How can a small helical protein grip a surface where acidic side chains lie among aromatic rings? Carboxylates are costly to strip of water, whereas rings tend to gain from burial. That is the problem posed by this target, a DUF5615 domain-containing protein from Halobacteria.

Target sequence: MRVLCDQMVKASYVATLESESSHTVARVRDVLEPTATDAAIAAYAAANDWAVLTADDDFFDETVPYGLCYYSDSDPPSPQILAEAINAIDAAYDDPAAVTEWVPDGWV

Starting minibinder, 75 residues: SREEAIKIVEEEIAEYDKLANETLAEMNRVVKRAKRKGASKAEIFAIRRSYSRIRAPLRMIRAPLSKLLPRLKAQ

Predicted starting complex, target first:
């Protein structure tokens, strides 16, 4: 799965997902300006078939044309549990833009 | 028969998709209502979490059926 990690996503999450050979992982700061708005991130994700990984609830304010994986900042999963949930989501979906999921809730 | 098996699998996929979509739609209604009543971010997340625990298994159980279908059709 093509996973685009929001600016606040921990390095341990990125490293763990990158170790999974089935995923292409990018960080927002590597493909957009460090100050990119949520709207710019969403537009980039839609244009390039990314599923956005974020803890920012503001991404859920409306129906979106891009993939979204949301996790809790206040009760965050371990990197291993996160990766297991992302693997399960990837297996369940053919189209990353159709993903709208809460990590890890119900996936692990 | 093979044709009957294909139809059964297609109907099961459609039923799981319907249930998952209905669960998501209900979650969105409950979240919208909670936001209007001034729910905190933690309360909104708790609502999403509880619905995801119902919805995610429906998505997972559907996946093997969708992979089986091309194999049945190719026989």
């Amino acid at each position: 799965m093509r996973v685009l990690c929001d600016q606040m996503v921990k390095a341990s999450y990125v490293a763990t997902l990158e170790s999974e050979s089935s995923h292409t992982v990018a960080r927002v700061r590597d493909v957009l300006e460090p100050t990119a708005t949520d709207a710019a991130i969403a537009a980039y994700a839609a244009a390039n078939d990314w599923a956005v990984l974020t803890a920012d609830d503001d991404f859920f304010d409306e129906t979106v044309p891009y993939g979204l994986c949301y996790y809790s900042d206040s009760d965050p999963p371990s990197p291993q549990i996160l990766a297991e949930a992302i693997n399960a989501i990837d297996a369940a979906y053919d189209d990353p833009a159709a993903v709208t999921e809460w990590v890890p809730d119900g996936w692990v | 028969s093979r044709e009957e098996a294909i139809k059964i699998v297609e109907e099961e996929i459609a039923e799981y998709d319907k249930l998952a979509n209905e669960t998501l739609a209900e979650m969105n209604r409950v979240v919208k209502r909670a936001k209007r009543k001034g729910a905190s971010k933690a309360e909104i997340f708790a609502i999403r979490r509880s619905y995801s625990r119902i919805r995610a298994p429906l998505r997972m159980i559907r996946a093997p059926l969708s992979k089986l279908l091309p194999r049945l059709k190719a026989q």

All structures and binding outcomes here are computed predictions, and none comes from an experiment. Each trial mutates the baseline, the highest-ranked binder so far, and its mutations are kept only if they improve on it. Mutated positions lie in the binder's second helix unless noted.

## Trial 1

Q: What do Arg49→Tyr and Lys67→Met do to the starting design?

A: Predicted binding is reduced. Arg49 forms salt bridges with target Asp75 and Asp105, while Lys67 only grazes target Ala91. The variant has no reliable pose, so lost charge pairing is just a plausible cause.

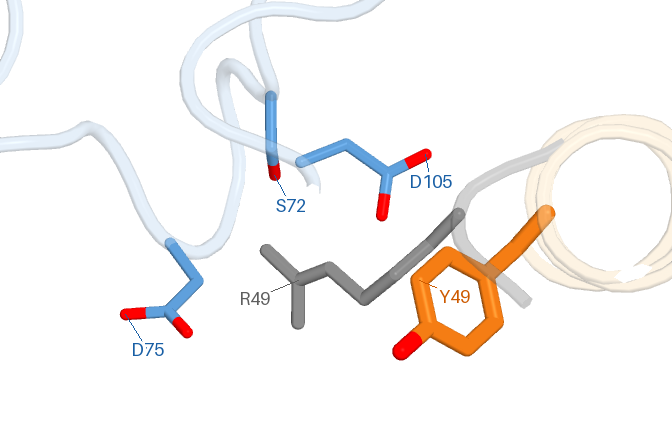
Arg49→Tyr near target Asp75 and Asp105, with the old side chain gray, the new one orange and target residues blue. In every panel, a dashed line is a polar contact in that particular model; only those that persist from model to model count as bonds in the text.

## Trial 2

Q: How do Ser52→Tyr and Ala56→Ile fare?

A: The calculation disfavors them. Ser52 hydrogen-bonds to the backbone of target Asp105, and Ala56 rests against target Gly106 and Trp107. Larger side chains may crowd these spots, but the variant's placement is uncertain.

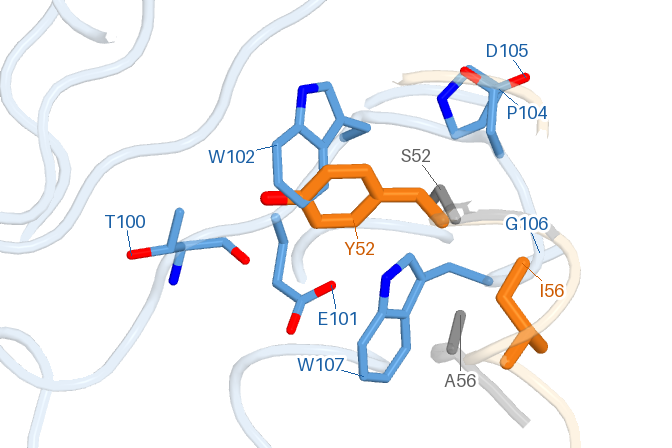
Ser52→Tyr and Ala56→Ile, overlaid on the baseline pose, near target Trp102, Asp105 and Trp107.

## Trial 3

Q: What follows from Arg48→Glu with Arg53→Phe?

A: Predicted binding is greatly reduced. In the baseline, Arg48 pairs with target Asp57 and Arg53 with target Asp105. No dependable pose emerges, but reversing one charge and deleting another probably suits this acidic surface poorly.

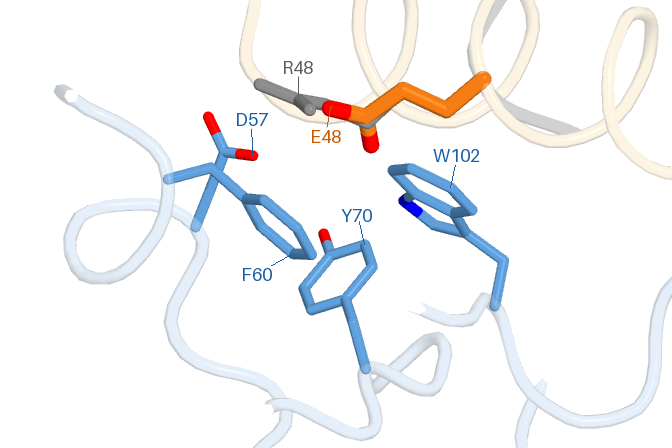
Arg48→Glu, overlaid on the baseline pose, near target Asp57, Phe60 and Trp102.

## Trial 4

Q: What is the effect of Phe45→His and Arg59→Met?

A: Predicted binding is improved, and both join the baseline. Phe45 lies against target Tyr70, Tyr71 and Ser72, whereas His45 meets target Asp57 and Trp102. Met59 keeps the arginine's contact with target Trp107 and adds target Tyr93. A polar ring may suit the carboxylate, and a flexible nonpolar chain the aromatics, though their contributions cannot be separated.

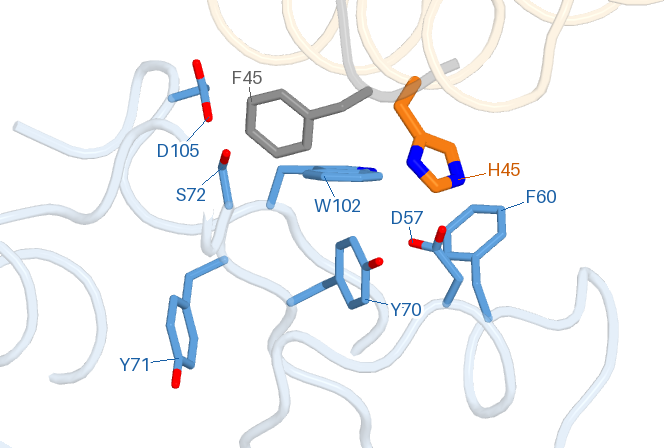
Phe45→His among target Asp57, Tyr70 and Trp102.

## Trial 5

Q: How do Ser52→Phe and Pro57→Asn compare with this baseline?

A: They are superior by the score and are carried forward. Position 52 trades its hydrogen bond to the backbone of target Asp105 for packing against target Phe60, Thr100, Glu101 and Trp102. Binder Asn57 loses the proline's contact with target Gly106. Filling an aromatic patch could explain the gain, as could removing a proline from a helix.

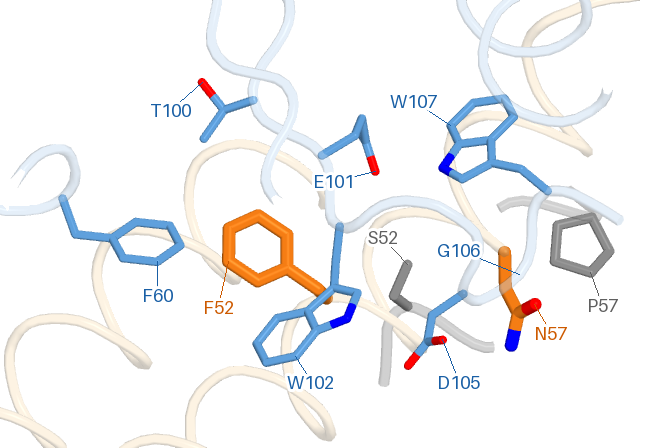
Ser52→Phe and Pro57→Asn with target Phe60, Trp102 and Gly106.

## Trial 6

Q: What about Met27→Gln, in the first helix, with Met60→Phe?

A: The pair is predicted to be very damaging. Met27 has no lasting target contact, while Met60 leans on target Trp107. A rigid ring may fit there less well, though the variant cannot be placed reliably.

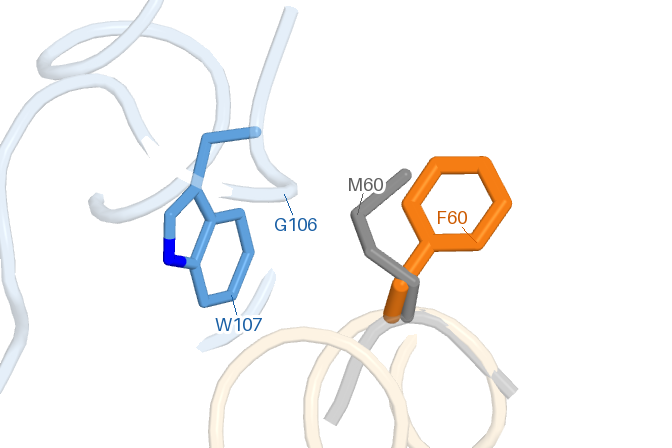
Met60→Phe, overlaid on the baseline pose, beside target Gly106 and Trp107.

## Trial 7

Q: What happens with Arg55→Val and Met60→Ile?

A: The calculation strongly disfavors them. Arg55 forms a salt bridge with target Glu101 and hydrogen-bonds to the target's Tyr93 and its backbone at Ala98 and Thr100. Val55 hardly reaches this region, while Ile60 still meets target Trp107. The lost polar network is the likelier cause.

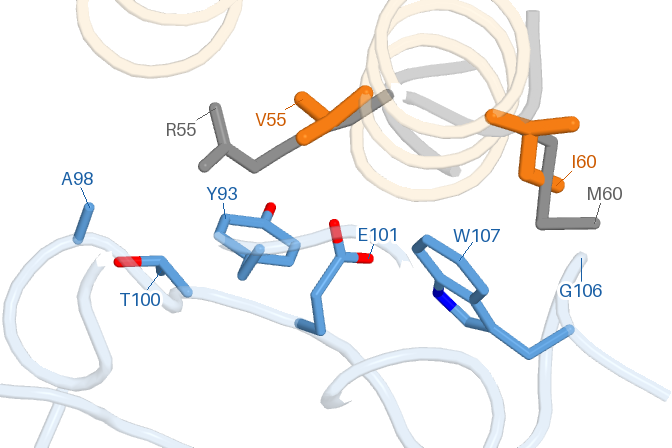
Arg55→Val and Met60→Ile near target Tyr93, Glu101 and Trp107.

## Trial 8

Q: Where do Arg49→Asn and Ala56→Phe leave the design?

A: It is far inferior by the score. Asn49 still touches target Trp102 but lacks the salt bridges to target Asp75 and Asp105. Phe56 keeps alanine's neighbors, and binder Arg53 also loses its bridge to Asp105. Lost charge and added bulk may both contribute.

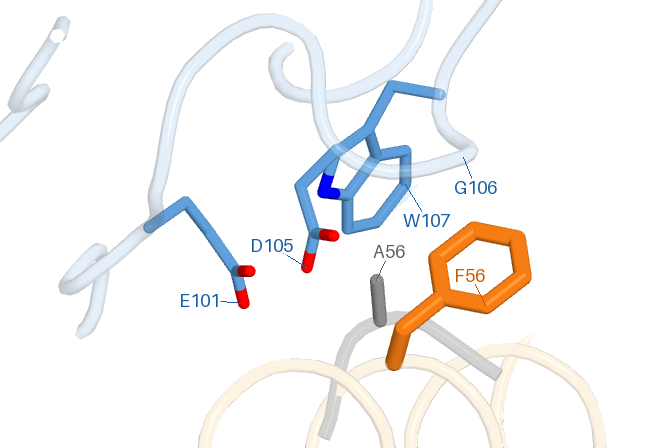
Ala56→Phe beside target Gly106 and Trp107.

## Trial 9

Q: How does the calculation treat Arg49→Met with Ala63→Tyr?

A: They are heavily disfavored. Met49 preserves packing against target Trp102 and Asp105 but cannot form salt bridges. Tyr63 keeps alanine's contact with target Ala92 and adds target Ala91. This suggests that packing cannot replace charge at 49, although the tyrosine may share the blame.

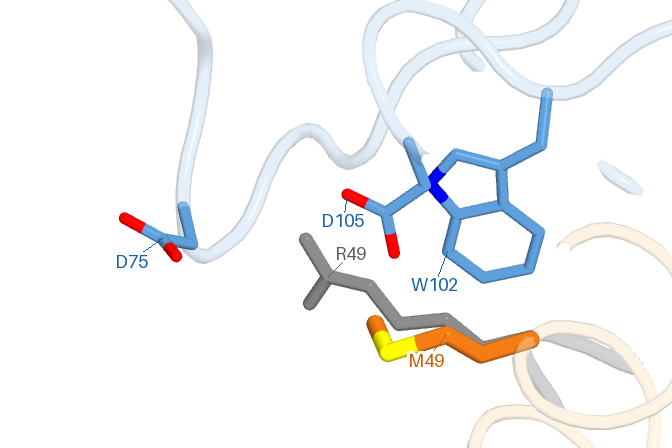
Arg49→Met near target Asp75, Trp102 and Asp105.

## Trial 10

Q: What comes of Lys32→Arg, in the first helix, and Lys41→Arg?

A: The calculation favors them, and both enter the baseline. Neither lysine holds a steady target contact, nor does Arg32, but Arg41 forms salt bridges with target Asp57 and Asp73. Binder His45 now hydrogen-bonds to target Asp57 and Tyr70 instead of Ser72, while binder Arg48 loses its bridge to Asp57. The broad guanidinium of Arg41 plausibly explains the gain, though it is not tested alone.

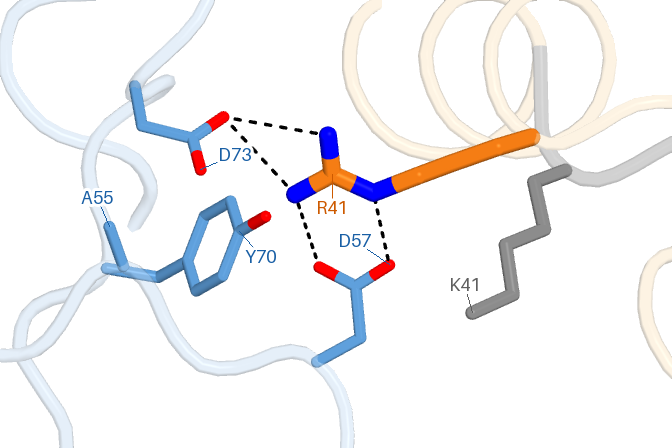
Lys41→Arg with target Asp57, Tyr70 and Asp73.

## Trial 11

Q: What do Phe52→Tyr and Ser66→Glu bring?

A: Predicted binding is sharply reduced. Phe52 nestles against target Phe60 and Trp102, while Ser66 merely brushes target Ala92 and Asp94. Without a trustworthy pose, a buried hydroxyl and repulsion from Asp94 both remain conjectures.

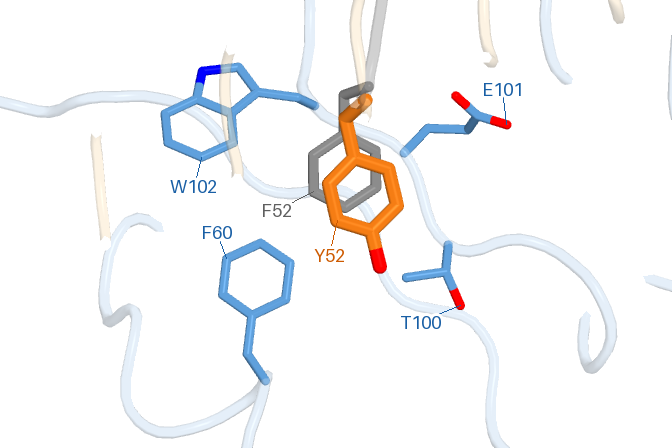
Phe52→Tyr near target Phe60 and Trp102.

## Trial 12

Q: How do Arg48→Ile and Arg55→Trp rank?

A: They are far inferior by the score. Arg48 lies along target Phe60 and Trp102, and Arg55 makes the polar network around target Glu101. The variant's position is unresolved, but neither replacement offers arginine's charge or flexible reach.

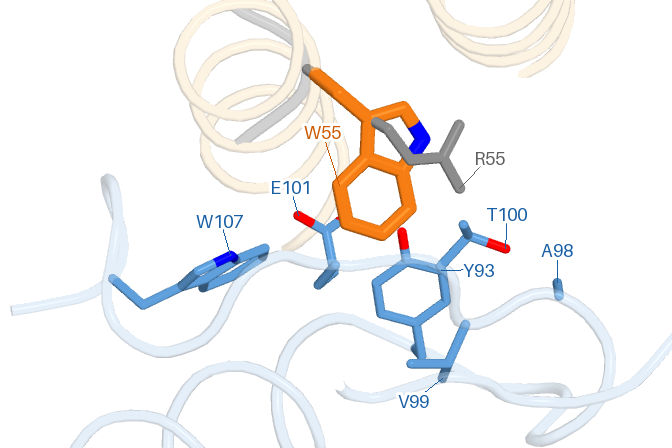
Arg55→Trp, overlaid on the baseline pose, near target Tyr93, Thr100 and Glu101.

## Trial 13

Q: What results from Phe52→Asn and Met60→Val?

A: They are predicted to be severely damaging. Asn52 only skims the patch around target Phe60 and Trp102 that phenylalanine covers, while Val60 retains contact with target Trp107. Lost aromatic packing is a likely cause, and binder Arg41 and Arg49 also release target Asp73 and Asp75, respectively.

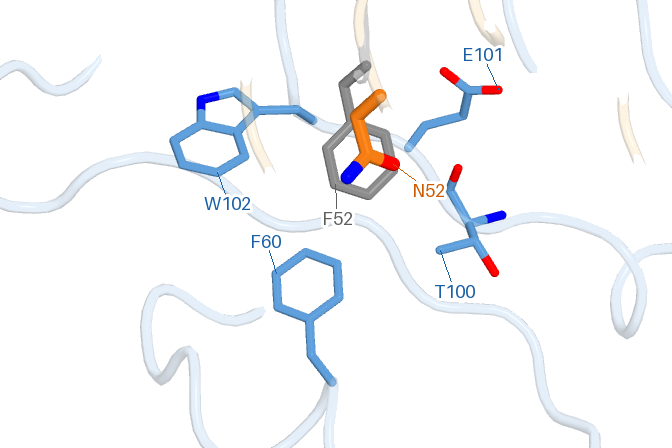
Phe52→Asn with target Phe60, Thr100, Glu101 and Trp102.

## Trial 14

Q: How does the design respond to Arg55→His and Ala56→His?

A: Predicted binding is much reduced. In place of arginine's network, His55 makes only a hydrogen bond to target Glu101. His56 keeps alanine's contacts and adds a hydrogen bond to the backbone of target Gly106, which apparently does not compensate.

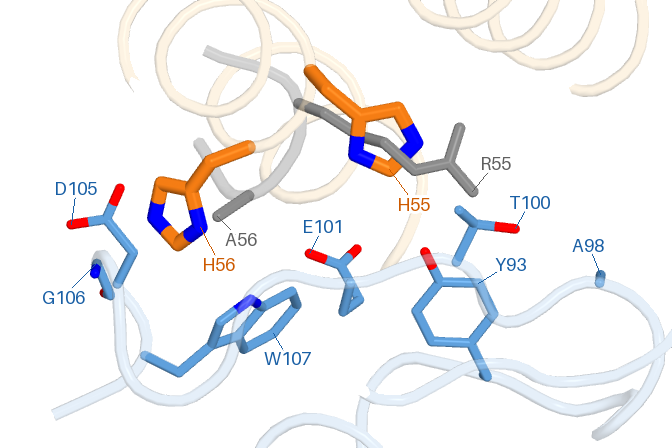
Arg55→His and Ala56→His near target Tyr93, Glu101 and Gly106.

## Trial 15

Q: What is predicted for Arg49→Lys with Ala56→Ile?

A: The pair is strongly disfavored by the calculation. Lys49 touches target Trp102 and Asp105 but, despite its charge, loses arginine's salt bridges. Ile56 stays against target Gly106 and Trp107, and binder His45 loses its hydrogen bonds to the target. Guanidinium geometry may matter at 49, or small size at 56.

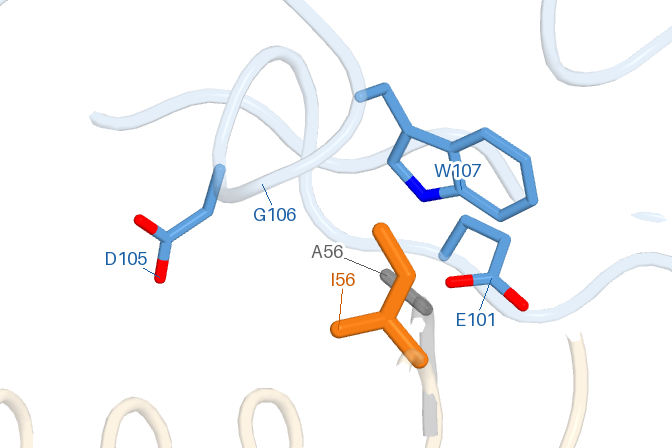
Ala56→Ile beside target Asp105, Gly106 and Trp107.

## Trial 16

Q: How do Arg41→Ala and Arg53→Tyr perform?

A: The variant is markedly inferior by the score. It gives up the side chains that pair with target Asp57 and Asp73 (Arg41) and target Asp105 (Arg53). No convincing pose is found, but leaving those carboxylates with fewer partners is probably costly.

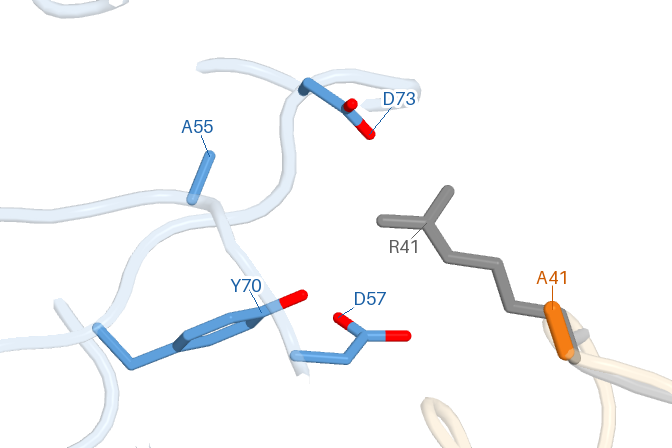
Arg41→Ala, overlaid on the baseline pose, near target Asp57 and Asp73.

## Trial 17

Q: What do His45→Val and Phe52→Tyr do together?

A: They greatly reduce predicted binding. Val45 touches target Asp57 and Trp102 but cannot reproduce histidine's hydrogen bonds to target Asp57 and Tyr70. Tyr52 keeps most of phenylalanine's packing, losing target Glu101. Every variant with Tyr52 ranks below its baseline, hinting that the hydroxyl is unwelcome, though it never appears alone.

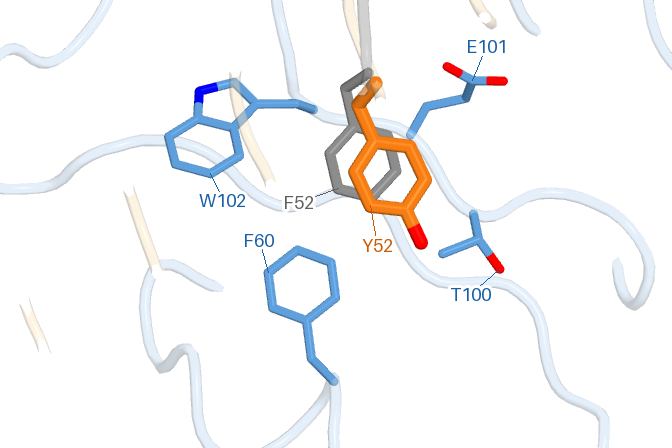
Phe52→Tyr among target Phe60, Glu101 and Trp102.

## Trial 18

Q: What if His45→Val accompanies Met60→Phe?

A: This is predicted to be highly damaging. Val45 retains only the contact with target Trp102, and the binder's new phenylalanine loses methionine's hold on target Trp107. Either loss could account for the result.

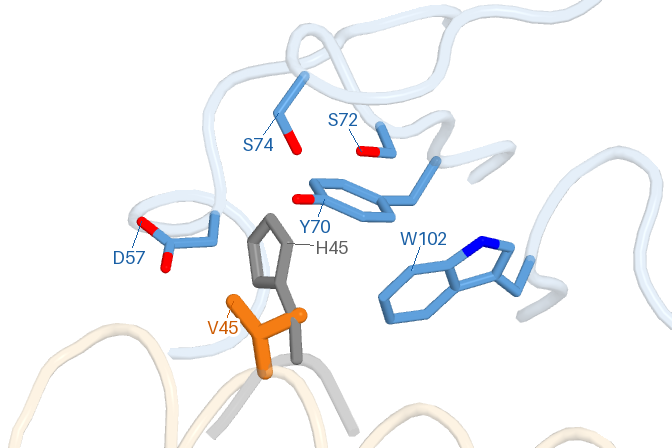
His45→Val near target Asp57, Tyr70 and Trp102.

## Trial 19

Q: How do Arg49→Val and Met60→Trp turn out?

A: The calculation disfavors them by a wide margin. Trp60 keeps contact with target Trp107, reaches target Ala88 and hydrogen-bonds to the backbone of target Gly106. Val49, however, forfeits the bridges to target Asp75 and Asp105, which may outweigh those additions.

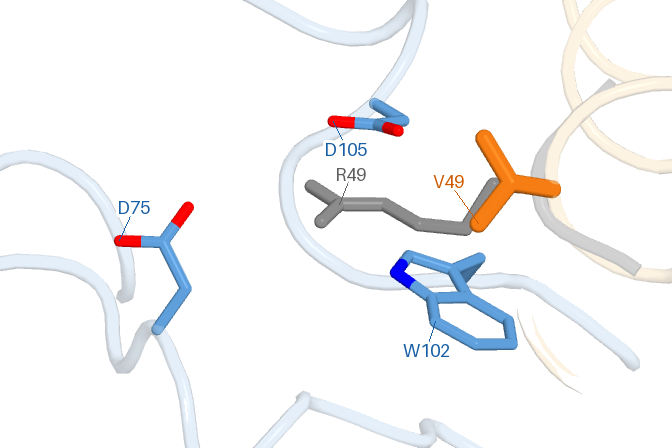
Arg49→Val near target Asp75, Trp102 and Asp105.

## What the predictions favor

The best design comes from trial 10 and is far superior to the start by the score. It carries Lys32→Arg, Lys41→Arg, Phe45→His, Ser52→Phe, Pro57→Asn and Arg59→Met.

Final sequence: SREEAIKIVEEEIAEYDKLANETLAEMNRVVRRAKRKGASRAEIHAIRRSYFRIRANLMMIRAPLSKLLPRLKAQ

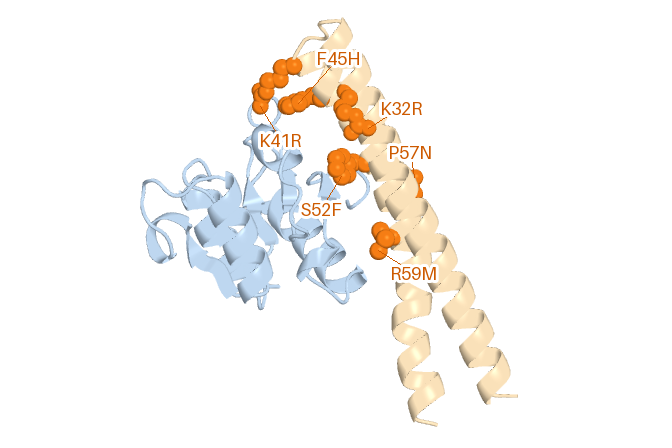
The final complex, with the target pale blue, the binder pale orange and side chains that differ from the start as orange spheres.

The predictions favor a helix that pairs with the target's carboxylates while covering its aromatic rings. Because the mutations come in pairs, preferences at single positions are inferences. Arginine suits binder positions 41 (facing target Asp57 and Asp73), 49 (target Asp75 and Asp105), 53 (target Asp105) and 55 (target Glu101, Tyr93 and nearby backbone). Position 45 suits a hydrogen-bonding ring such as histidine.

For packing, the calculation favors binder Phe52 and Arg48 against target Phe60 and Trp102, with a small residue at 56 and flexible methionines at 59 and 60 around target Trp107. It argues against replacing these arginines, putting tyrosine or asparagine at 52, enlarging 56, or placing branched or aromatic side chains at 60, even when the change adds contacts.